A valine on an accessible β-strand sits at the center of this site on the FKBP-type peptidyl-prolyl cis-trans isomerase from Pseudoalteromonas. It offers a partner both a backbone to pair with and a nonpolar side chain to cover.

Target sequence: MVINQRIMLADGSVIADSYKAGMPEVFALAEAIEGLREGILLMTVGSRYEFVIPPELAWGRKGNGGKIGANAVLHFDVRLIRLA

Starting minibinder, 93 residues: GSSEEEELEEELEVVIEEPEELERKVREALSRFSLEEVRRAVFVERPGDDNVPYVRIGGIILPAFRVDSEEKRERMVRIVMRALEEYVRRKRQ

Predicted structure:
Amino acid sequence: MVINQRIMLADGSVIADSYKAGMPEVFALAEAIEGLREGILLMTVGSRYEFVIPPELAWGRKGNGGKIGANAVLHFDVRLIRLA
Amino acid sequence: GSSEEEELEEELEVVIEEPEELERKVREALSRFSLEEVRRAVFVERPGDDNVPYVRIGGIILPAFRVDSEEKRERMVRIVMRALEEYVRRKRQ
């Protein structure tokens, strides 16, 4: 699928923003965190949703070893541009 | 589609939550779920709504306060995120 997304932490830190970069991402649904997969299934092509995802449906207690720390609640702003 | 004038007044009626009230309502809705159940994502949905988004927590739908700017939308998002963080923290104890 092809999406625009912006990912934000609870403190307001933006860790990714394809809207601002002007470069939509090709994104495999199987590689998405569980919370994002469930959210995208609600979307139609061209729609824009925001998801607030608990750590249990994201990177949990360990984080991703990078910008996403332990027990992080994530905000995703997603526009679904095209399916597969 | 609705009458802009009538819908504005009706939207104020639908927007029954102040920001702090929304946070309390989200906390209350979350408390009805176990940590395993809340693993179903908390959604802030904007499909078709111009000014009044709603927050979905499992089967519970809460109309949020009026959002007519990116600033207000981010404020709503932060409220929901904060409530969820506190919920997760309490359930981990």

That valine is the target's Val52. Initially, binder Val42 and Val44 form backbone hydrogen bonds with target Val52 and Glu50, while the binder's fourth helix lays Met81 among target Met8, Ala10, Val52, Val73 and His75. All structures here are predicted, and every verdict on binding is computed from them, not measured. Each mutant carries replacements in the binder and is compared with the reference, the best design so far.

## Mutant 1: Ala41→Gly

Ala41, in the loop before the binder's first strand, only grazes target residues such as Val52, Pro54 and Leu57. Glycine ranks worse. It keeps no steady contact, and losing the methyl group may loosen the loop.

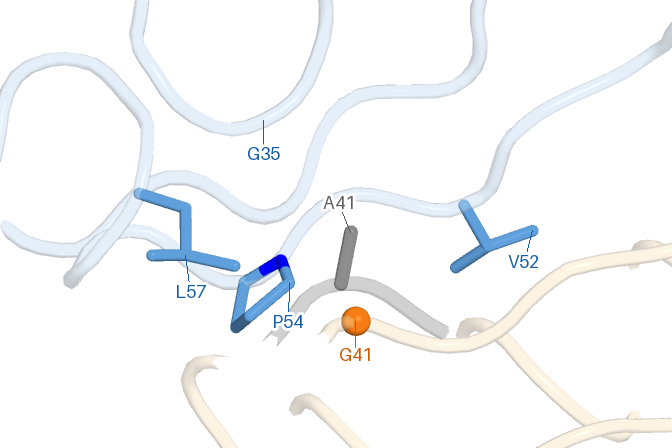
Ala41→Gly, with the old side chain gray, the new residue orange, and target Gly35, Val52, Pro54 and Leu57 blue. Here and below, any dashes link polar atoms that lie close in one sampled model; the text counts only contacts that most of the models share.

## Mutant 2: Leu35→Val/Arg40→Phe/Leu84→Glu/Arg92→Tyr

In the third helix, Leu35 rests on target Glu56 and Arg40 brushes Glu38 and Leu57. In the fourth, Leu84 covers target Pro54 and Val73, and Arg92 meets Arg61 and Asn71. The calculation disfavors the set and cannot place the binder reliably. A carboxylate facing nonpolar residues is one possible cause.

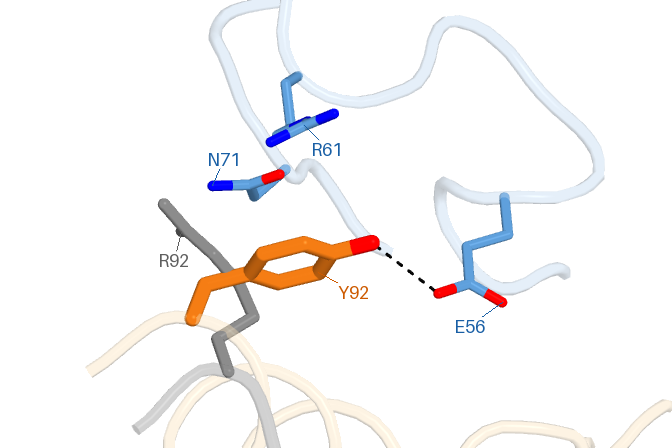
Arg92→Tyr with target Glu56, Arg61 and Asn71.

## Mutant 3: Ala41→His/Pro47→Leu/Arg73→Gln

Ala41 touches the target lightly, Pro47 in the first strand has no steady partner, and Arg73 in the fourth helix forms a salt bridge with target Glu50. This mutant ranks far worse. No dependable pose emerges, so blaming the lost charge pair remains a guess.

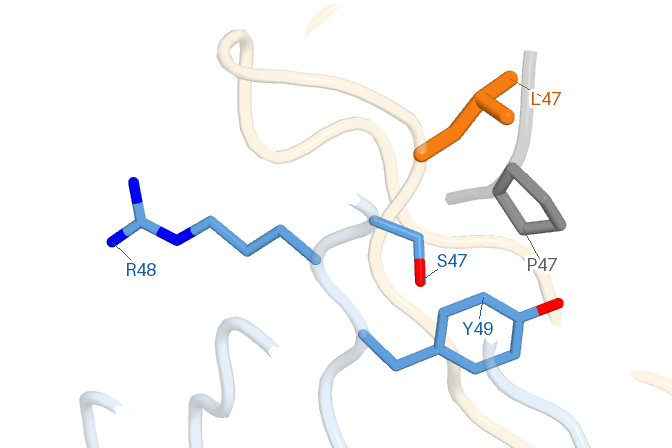
Pro47→Leu, laid onto the earlier pose, with target Ser47, Arg48 and Tyr49.

## Mutant 4: Glu45→Ile

Glu45, in the first strand, lies against target Tyr49. With isoleucine the modelled interface improves, and this becomes the reference. Ile45 pairs its backbone with target Glu50 and packs against Glu50 and Val52, while binder Phe43 now pairs with Val52. The strand appears to have slipped by one residue, perhaps because a nonpolar, β-branched side chain suits both strand geometry and the surface around Val52.

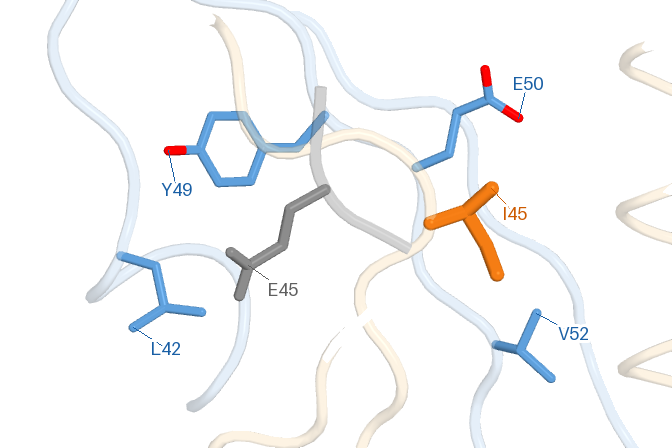
Glu45→Ile with target Leu42, Tyr49, Glu50 and Val52.

## Mutant 5: Ala41→Trp

Ala41 still skims target Val52, Pro54 and Leu57. The modelled interaction gets weaker with tryptophan. The large ring gains no firmer contact, and binder Arg78 loses its hold on target Met8, Ala10 and Asp11, suggesting that the bulk disturbs the fourth helix's seating.

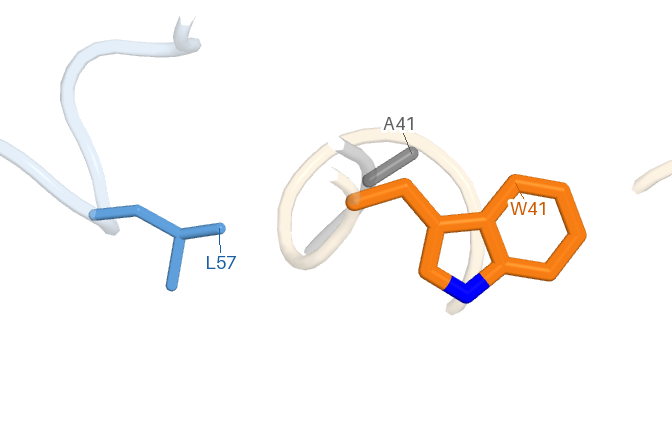
Ala41→Trp beside target Leu57.

## Mutant 6: Arg39→Ser/Phe43→Leu/Pro53→Tyr/Val77→Ile

Arg39 in the third helix touches target Glu56, Phe43 pairs with Val52, and Val77 in the fourth helix meets His75. Pro53, in the binder's second strand, has no steady contact. The combination is favored by the calculation and is carried forward. Leu43 and Ile77 keep their predecessors' partners, Ser39 touches only lightly, and Tyr53 finds no partner. A better nonpolar fit is plausible, but no single replacement can take the credit.

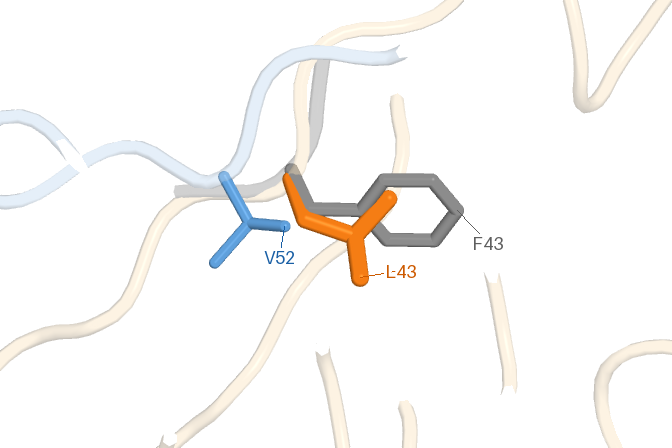
Phe43→Leu beside target Val52.

## Mutant 7: Val38→Met

Val38, in the third helix, just reaches target Pro54. Methionine ranks worse. It has no lasting contact, and although some packing appears elsewhere, binder Arg78 loses its hydrogen bond to target Asp11. The effect is probably indirect.

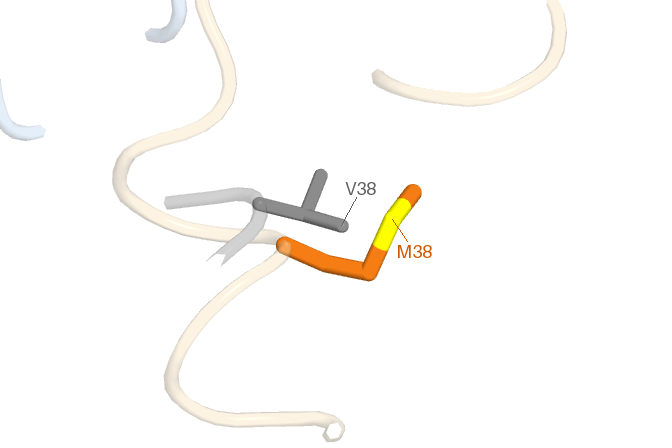
Val38→Met, with no target residue near enough to draw.

## Mutant 8: Val42→Tyr/Arg78→Ser/Arg92→Glu

Loop residue Val42 sits against target Gly35 and Phe51, Arg78 hydrogen-bonds to the backbone of target Asp11, and Arg92 lies near the like charge of target Arg61. The modelled interface deteriorates sharply. Tyr42 shifts to target Glu38, Ile53 and Leu57, Glu92 bonds to Asn71, and Ser78 loses contact. Serine is probably too short to reach the target's loop, though the bulky tyrosine may also contribute.

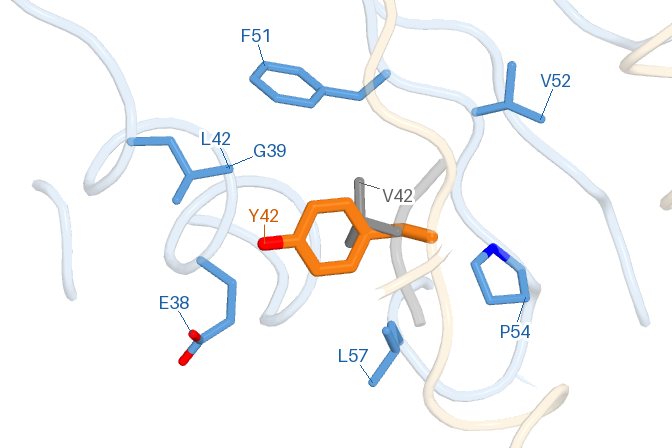
Val42→Tyr with target Glu38, Phe51, Val52 and Leu57.

## Mutant 9: Ser39→Ala/Leu43→Arg/Arg92→Ser

Ser39 lies loosely by target Glu56, Leu43 pairs with and covers Val52, and Arg92 remains near target Arg61. The calculation strongly disfavors this set. Ala39 rests on Glu56 and Ser92 hardly reaches Arg61, while Arg43 loses the backbone bond to Val52. Disrupted strand pairing is the likeliest explanation.

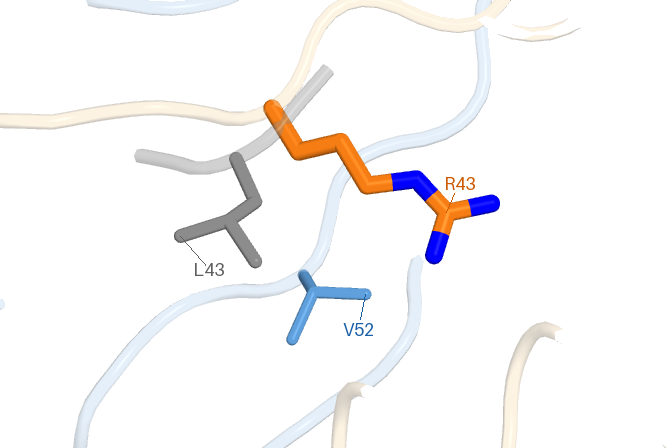
Leu43→Arg beside target Val52.

## Mutant 10: Ala41→Arg

Ala41 has only glancing contact with target Val52, Pro54 and Leu57. Arginine ranks better and joins the reference. Its contacts are also faint, but include target Glu38. Attraction to that acidic side chain could offer something glycine and tryptophan cannot, although no salt bridge appears.

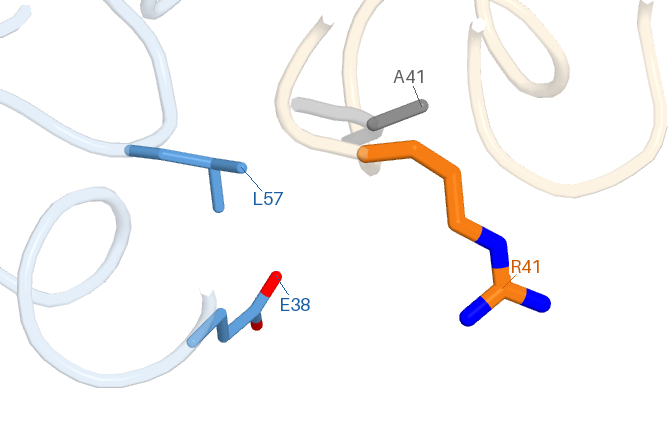
Ala41→Arg with target Glu38 and Leu57.

## Mutant 11: Arg40→Phe/Ile45→Phe/Glu85→Asp

Arg40 brushes target Glu38, Glu56 and Leu57, Ile45 pairs with Glu50, and Glu85 in the fourth helix leans on Val73. Here the modelled interaction gets much weaker. Phe40 reaches target Pro54, Phe45 keeps the pairing and meets Tyr49, and Asp85 moves to Ala10. Binder Glu74 loses a salt bridge with target Arg6, and Arg78 loses its hydrogen bonds, which may outweigh the new packing.

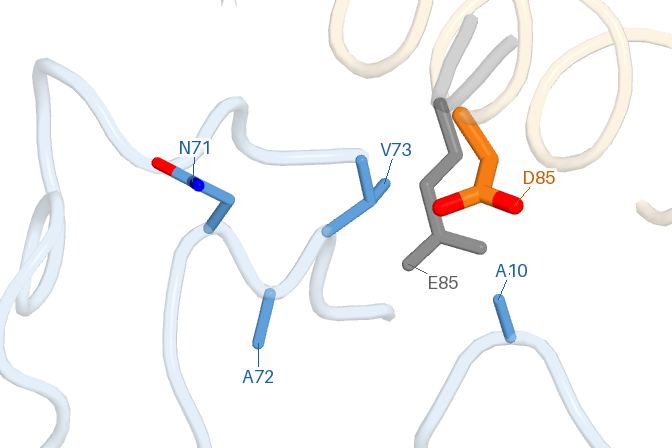
Glu85→Asp with target Ala10, Asn71, Ala72 and Val73.

## Mutant 12: Val44→Ile

Val44, in the paired strand, rests against target Tyr49 and Phe51. Isoleucine is disfavored by the calculation. It touches the same rings, and binder Arg40 even gains a salt bridge with target Glu56, so the contacts do not explain the result.

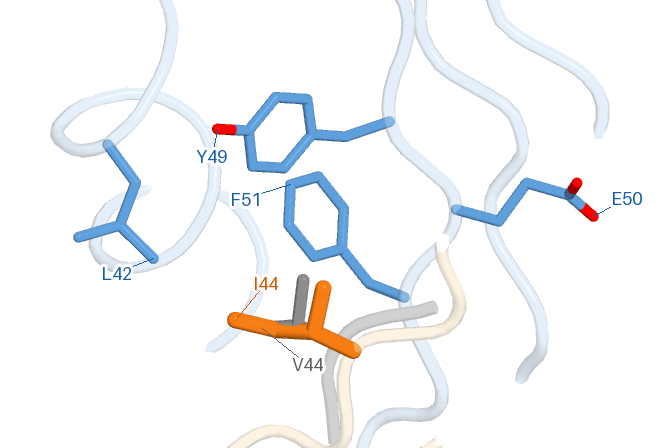
Val44→Ile with target Leu42, Tyr49, Glu50 and Phe51.

## Mutant 13: Glu17→Ser/Arg41→Ser/Arg46→Val/Phe65→Leu

Arg41 lies near target Glu38 and Arg46 grazes Tyr49, while Glu17 in a loop and Phe65 in the third strand have no steady target contact. The mutant ranks worse. Of the new residues only Ser41 touches the target, and faintly. Losing the charge at 41 may matter, consistent with mutant 10.

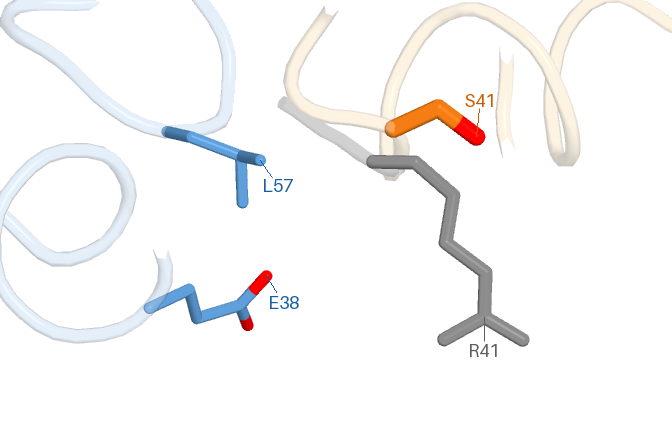
Arg41→Ser with target Glu38 and Leu57.

## Mutant 14: Arg40→Gln/Leu43→Lys/Met81→Leu/Glu85→Asp

Arg40 makes only light contacts, Leu43 covers target Val52, Glu85 meets Val73, and Met81 spans the patch between target Met8 and His75. The modelled interface deteriorates greatly. Gln40 stays peripheral, Lys43 keeps the pairing, and Asp85 adds target Ala10. Leu81 retains target Ala10, Val73 and His75 but gives up Met8, Leu9, Val52 and Leu74. Methionine's longer, flexible chain probably fills this patch better, though the replacement is not tested alone.

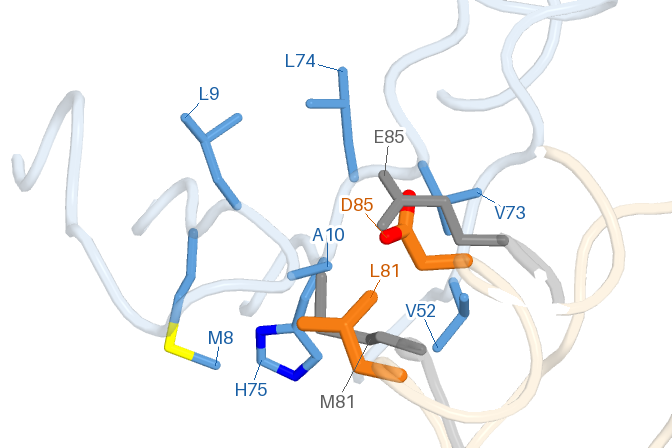
Met81→Leu/Glu85→Asp with target Met8, Ala10, Val52, Val73 and His75.

## Mutant 15: Leu84→Arg

Leu84 presses against target Val73 from the fourth helix. Arginine ranks far worse. It merely skims target Val52 and Pro54, while binder Ile77 leaves target His75 and Arg78 loses its bonds to Ala10 and Asp11. A charge on this nonpolar face seems to unseat the helix.

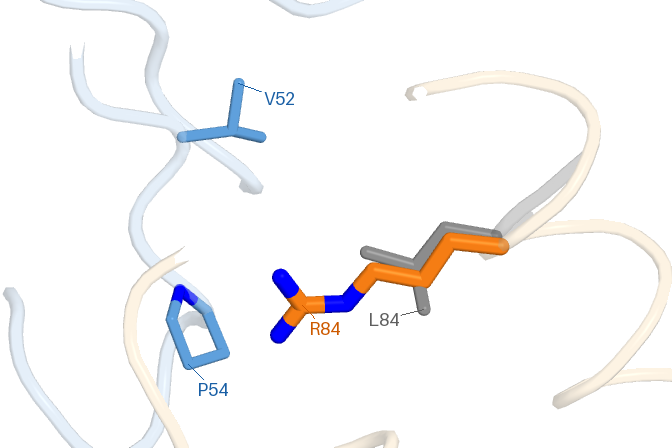
Leu84→Arg, with the old binder laid onto the new pose, near target Val52 and Pro54.

## Mutant 16: Ser39→Ile/Arg46→Val/Ile77→Ala/Arg82→Lys

Ser39 contacts target Glu56 and Ile77 covers His75, while Arg46 and Arg82 lightly touch Tyr49 and Ala10, respectively. The modelled interaction weakens. Ile39, Val46 and Lys82 keep the same neighbors, but Ala77 scarcely reaches His75. That lost packing may be the cost.

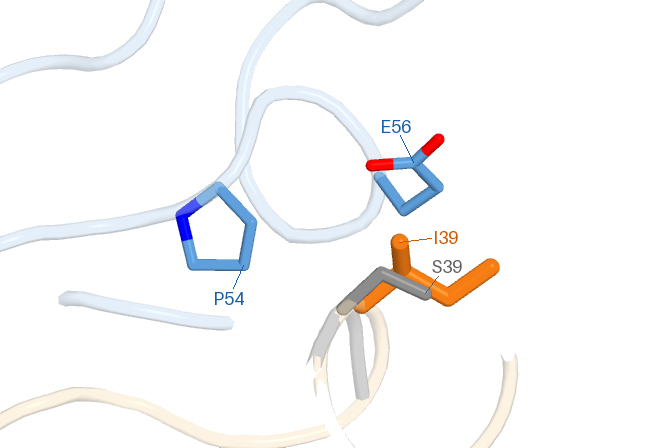
Ser39→Ile with target Pro54 and Glu56.

## Mutant 17: Glu7→Leu/Asp49→Pro/Val88→Leu

Glu7 in the first helix and Asp49 in the first strand have no steady target contact, and Val88 in the fourth helix just reaches target Pro55. The calculation favors this mutant, making it the reference. Leu88 now packs against Pro55, and binder Arg92 leaves the like charge of target Arg61. Either could help, as could effects of Leu7 and Pro49 within the binder.

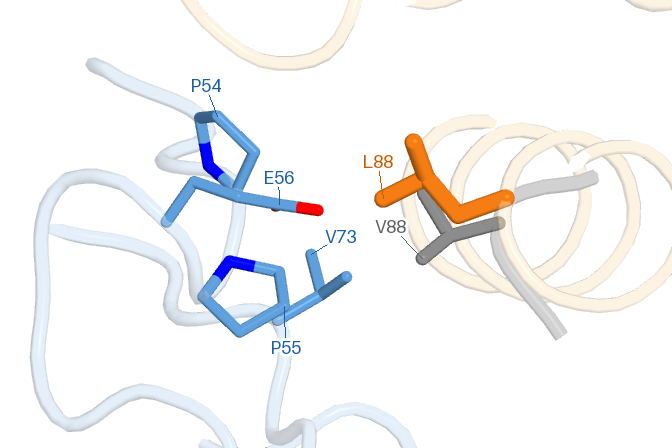
Val88→Leu with target Pro54, Pro55, Glu56 and Val73.

## Mutant 18: Ile45→Val

Ile45 both pairs with and packs against target Glu50. With valine the ranking is essentially unchanged, and the reference keeps isoleucine. The backbone bond survives without the packing, suggesting that a strand-favoring shape matters more than the extra carbon.

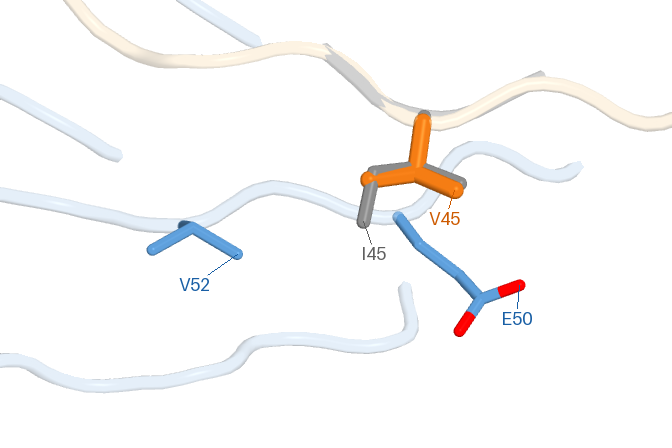
Ile45→Val with target Glu50 and Val52.

## Mutant 19: Arg40→Asn/Val44→Phe/Ile45→Leu/Arg82→Ile

Arg40 now forms a salt bridge with target Glu34, Val44 meets Tyr49 and Phe51, Ile45 pairs with Glu50, and Arg82 bonds to the backbone of Ala10. The modelled interaction gets far weaker. Leu45 preserves the pairing, Phe44 lies against target Gly39, Leu42 and Phe51, and both arginines' polar bonds disappear. Those losses, crowding at 44, or both may be responsible.

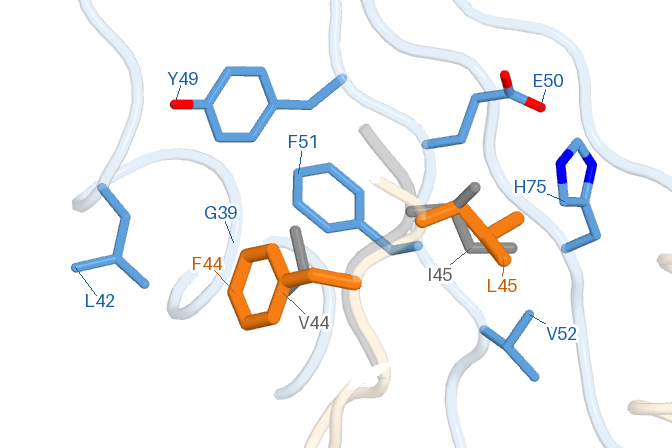
Val44→Phe/Ile45→Leu with target Gly39, Leu42, Tyr49, Glu50 and Phe51.

## What the target wants

The best design is mutant 17, which ranks far better than the start and has a confidently predicted interface. It carries Glu7→Leu/Arg39→Ser/Ala41→Arg/Phe43→Leu/Glu45→Ile/Asp49→Pro/Pro53→Tyr/Val77→Ile/Val88→Leu.

Final sequence: GSSEEELLEEELEVVIEEPEELERKVREALSRFSLEEVSRRVLVIRPGPDNVYYVRIGGIILPAFRVDSEEKRERMIRIVMRALEEYLRRKRQ

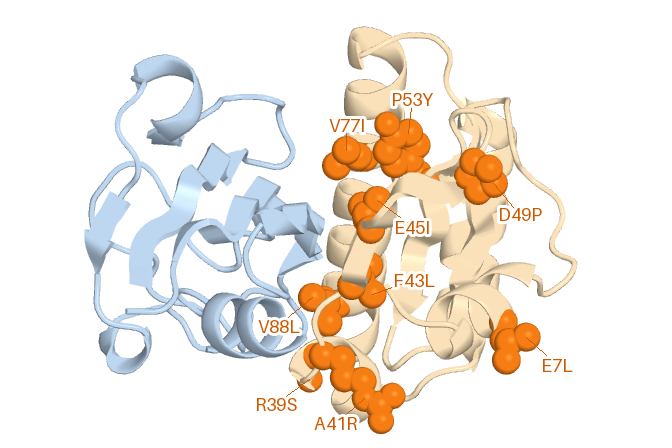
The final complex, with the target pale blue, the binder pale orange, and side chains that differ from the start as orange spheres.

The predictions favor a binder strand that pairs with target Val52 and Glu50 through positions 43 and 45. Moderate nonpolar side chains suit this stretch: valine at 42 and 44, leucine at 43, and isoleucine or valine at 45. Just before it, arginine is the preferred residue among those tried at 41.

They also favor a helix with a nonpolar face: Ile77 on target His75, Met81 across the patch around Ala10 and Val52, Leu84 on Pro54 and Val73, and Leu88 on Pro55. Along its border, binder Arg78 and Arg82 bond to the backbone of the target's Ala10 loop, while Arg73 and Glu74 meet the opposite charges of target Glu50 and Arg6.

Single replacements argue against arginine at 84, glutamate at 45, isoleucine at 44, methionine at 38, and glycine or tryptophan at 41. With less certainty, because replacements came together, the predictions also disfavor charge at 43, aromatic bulk at 42, 44 or 45, and shorter side chains at 77, 78 and 81.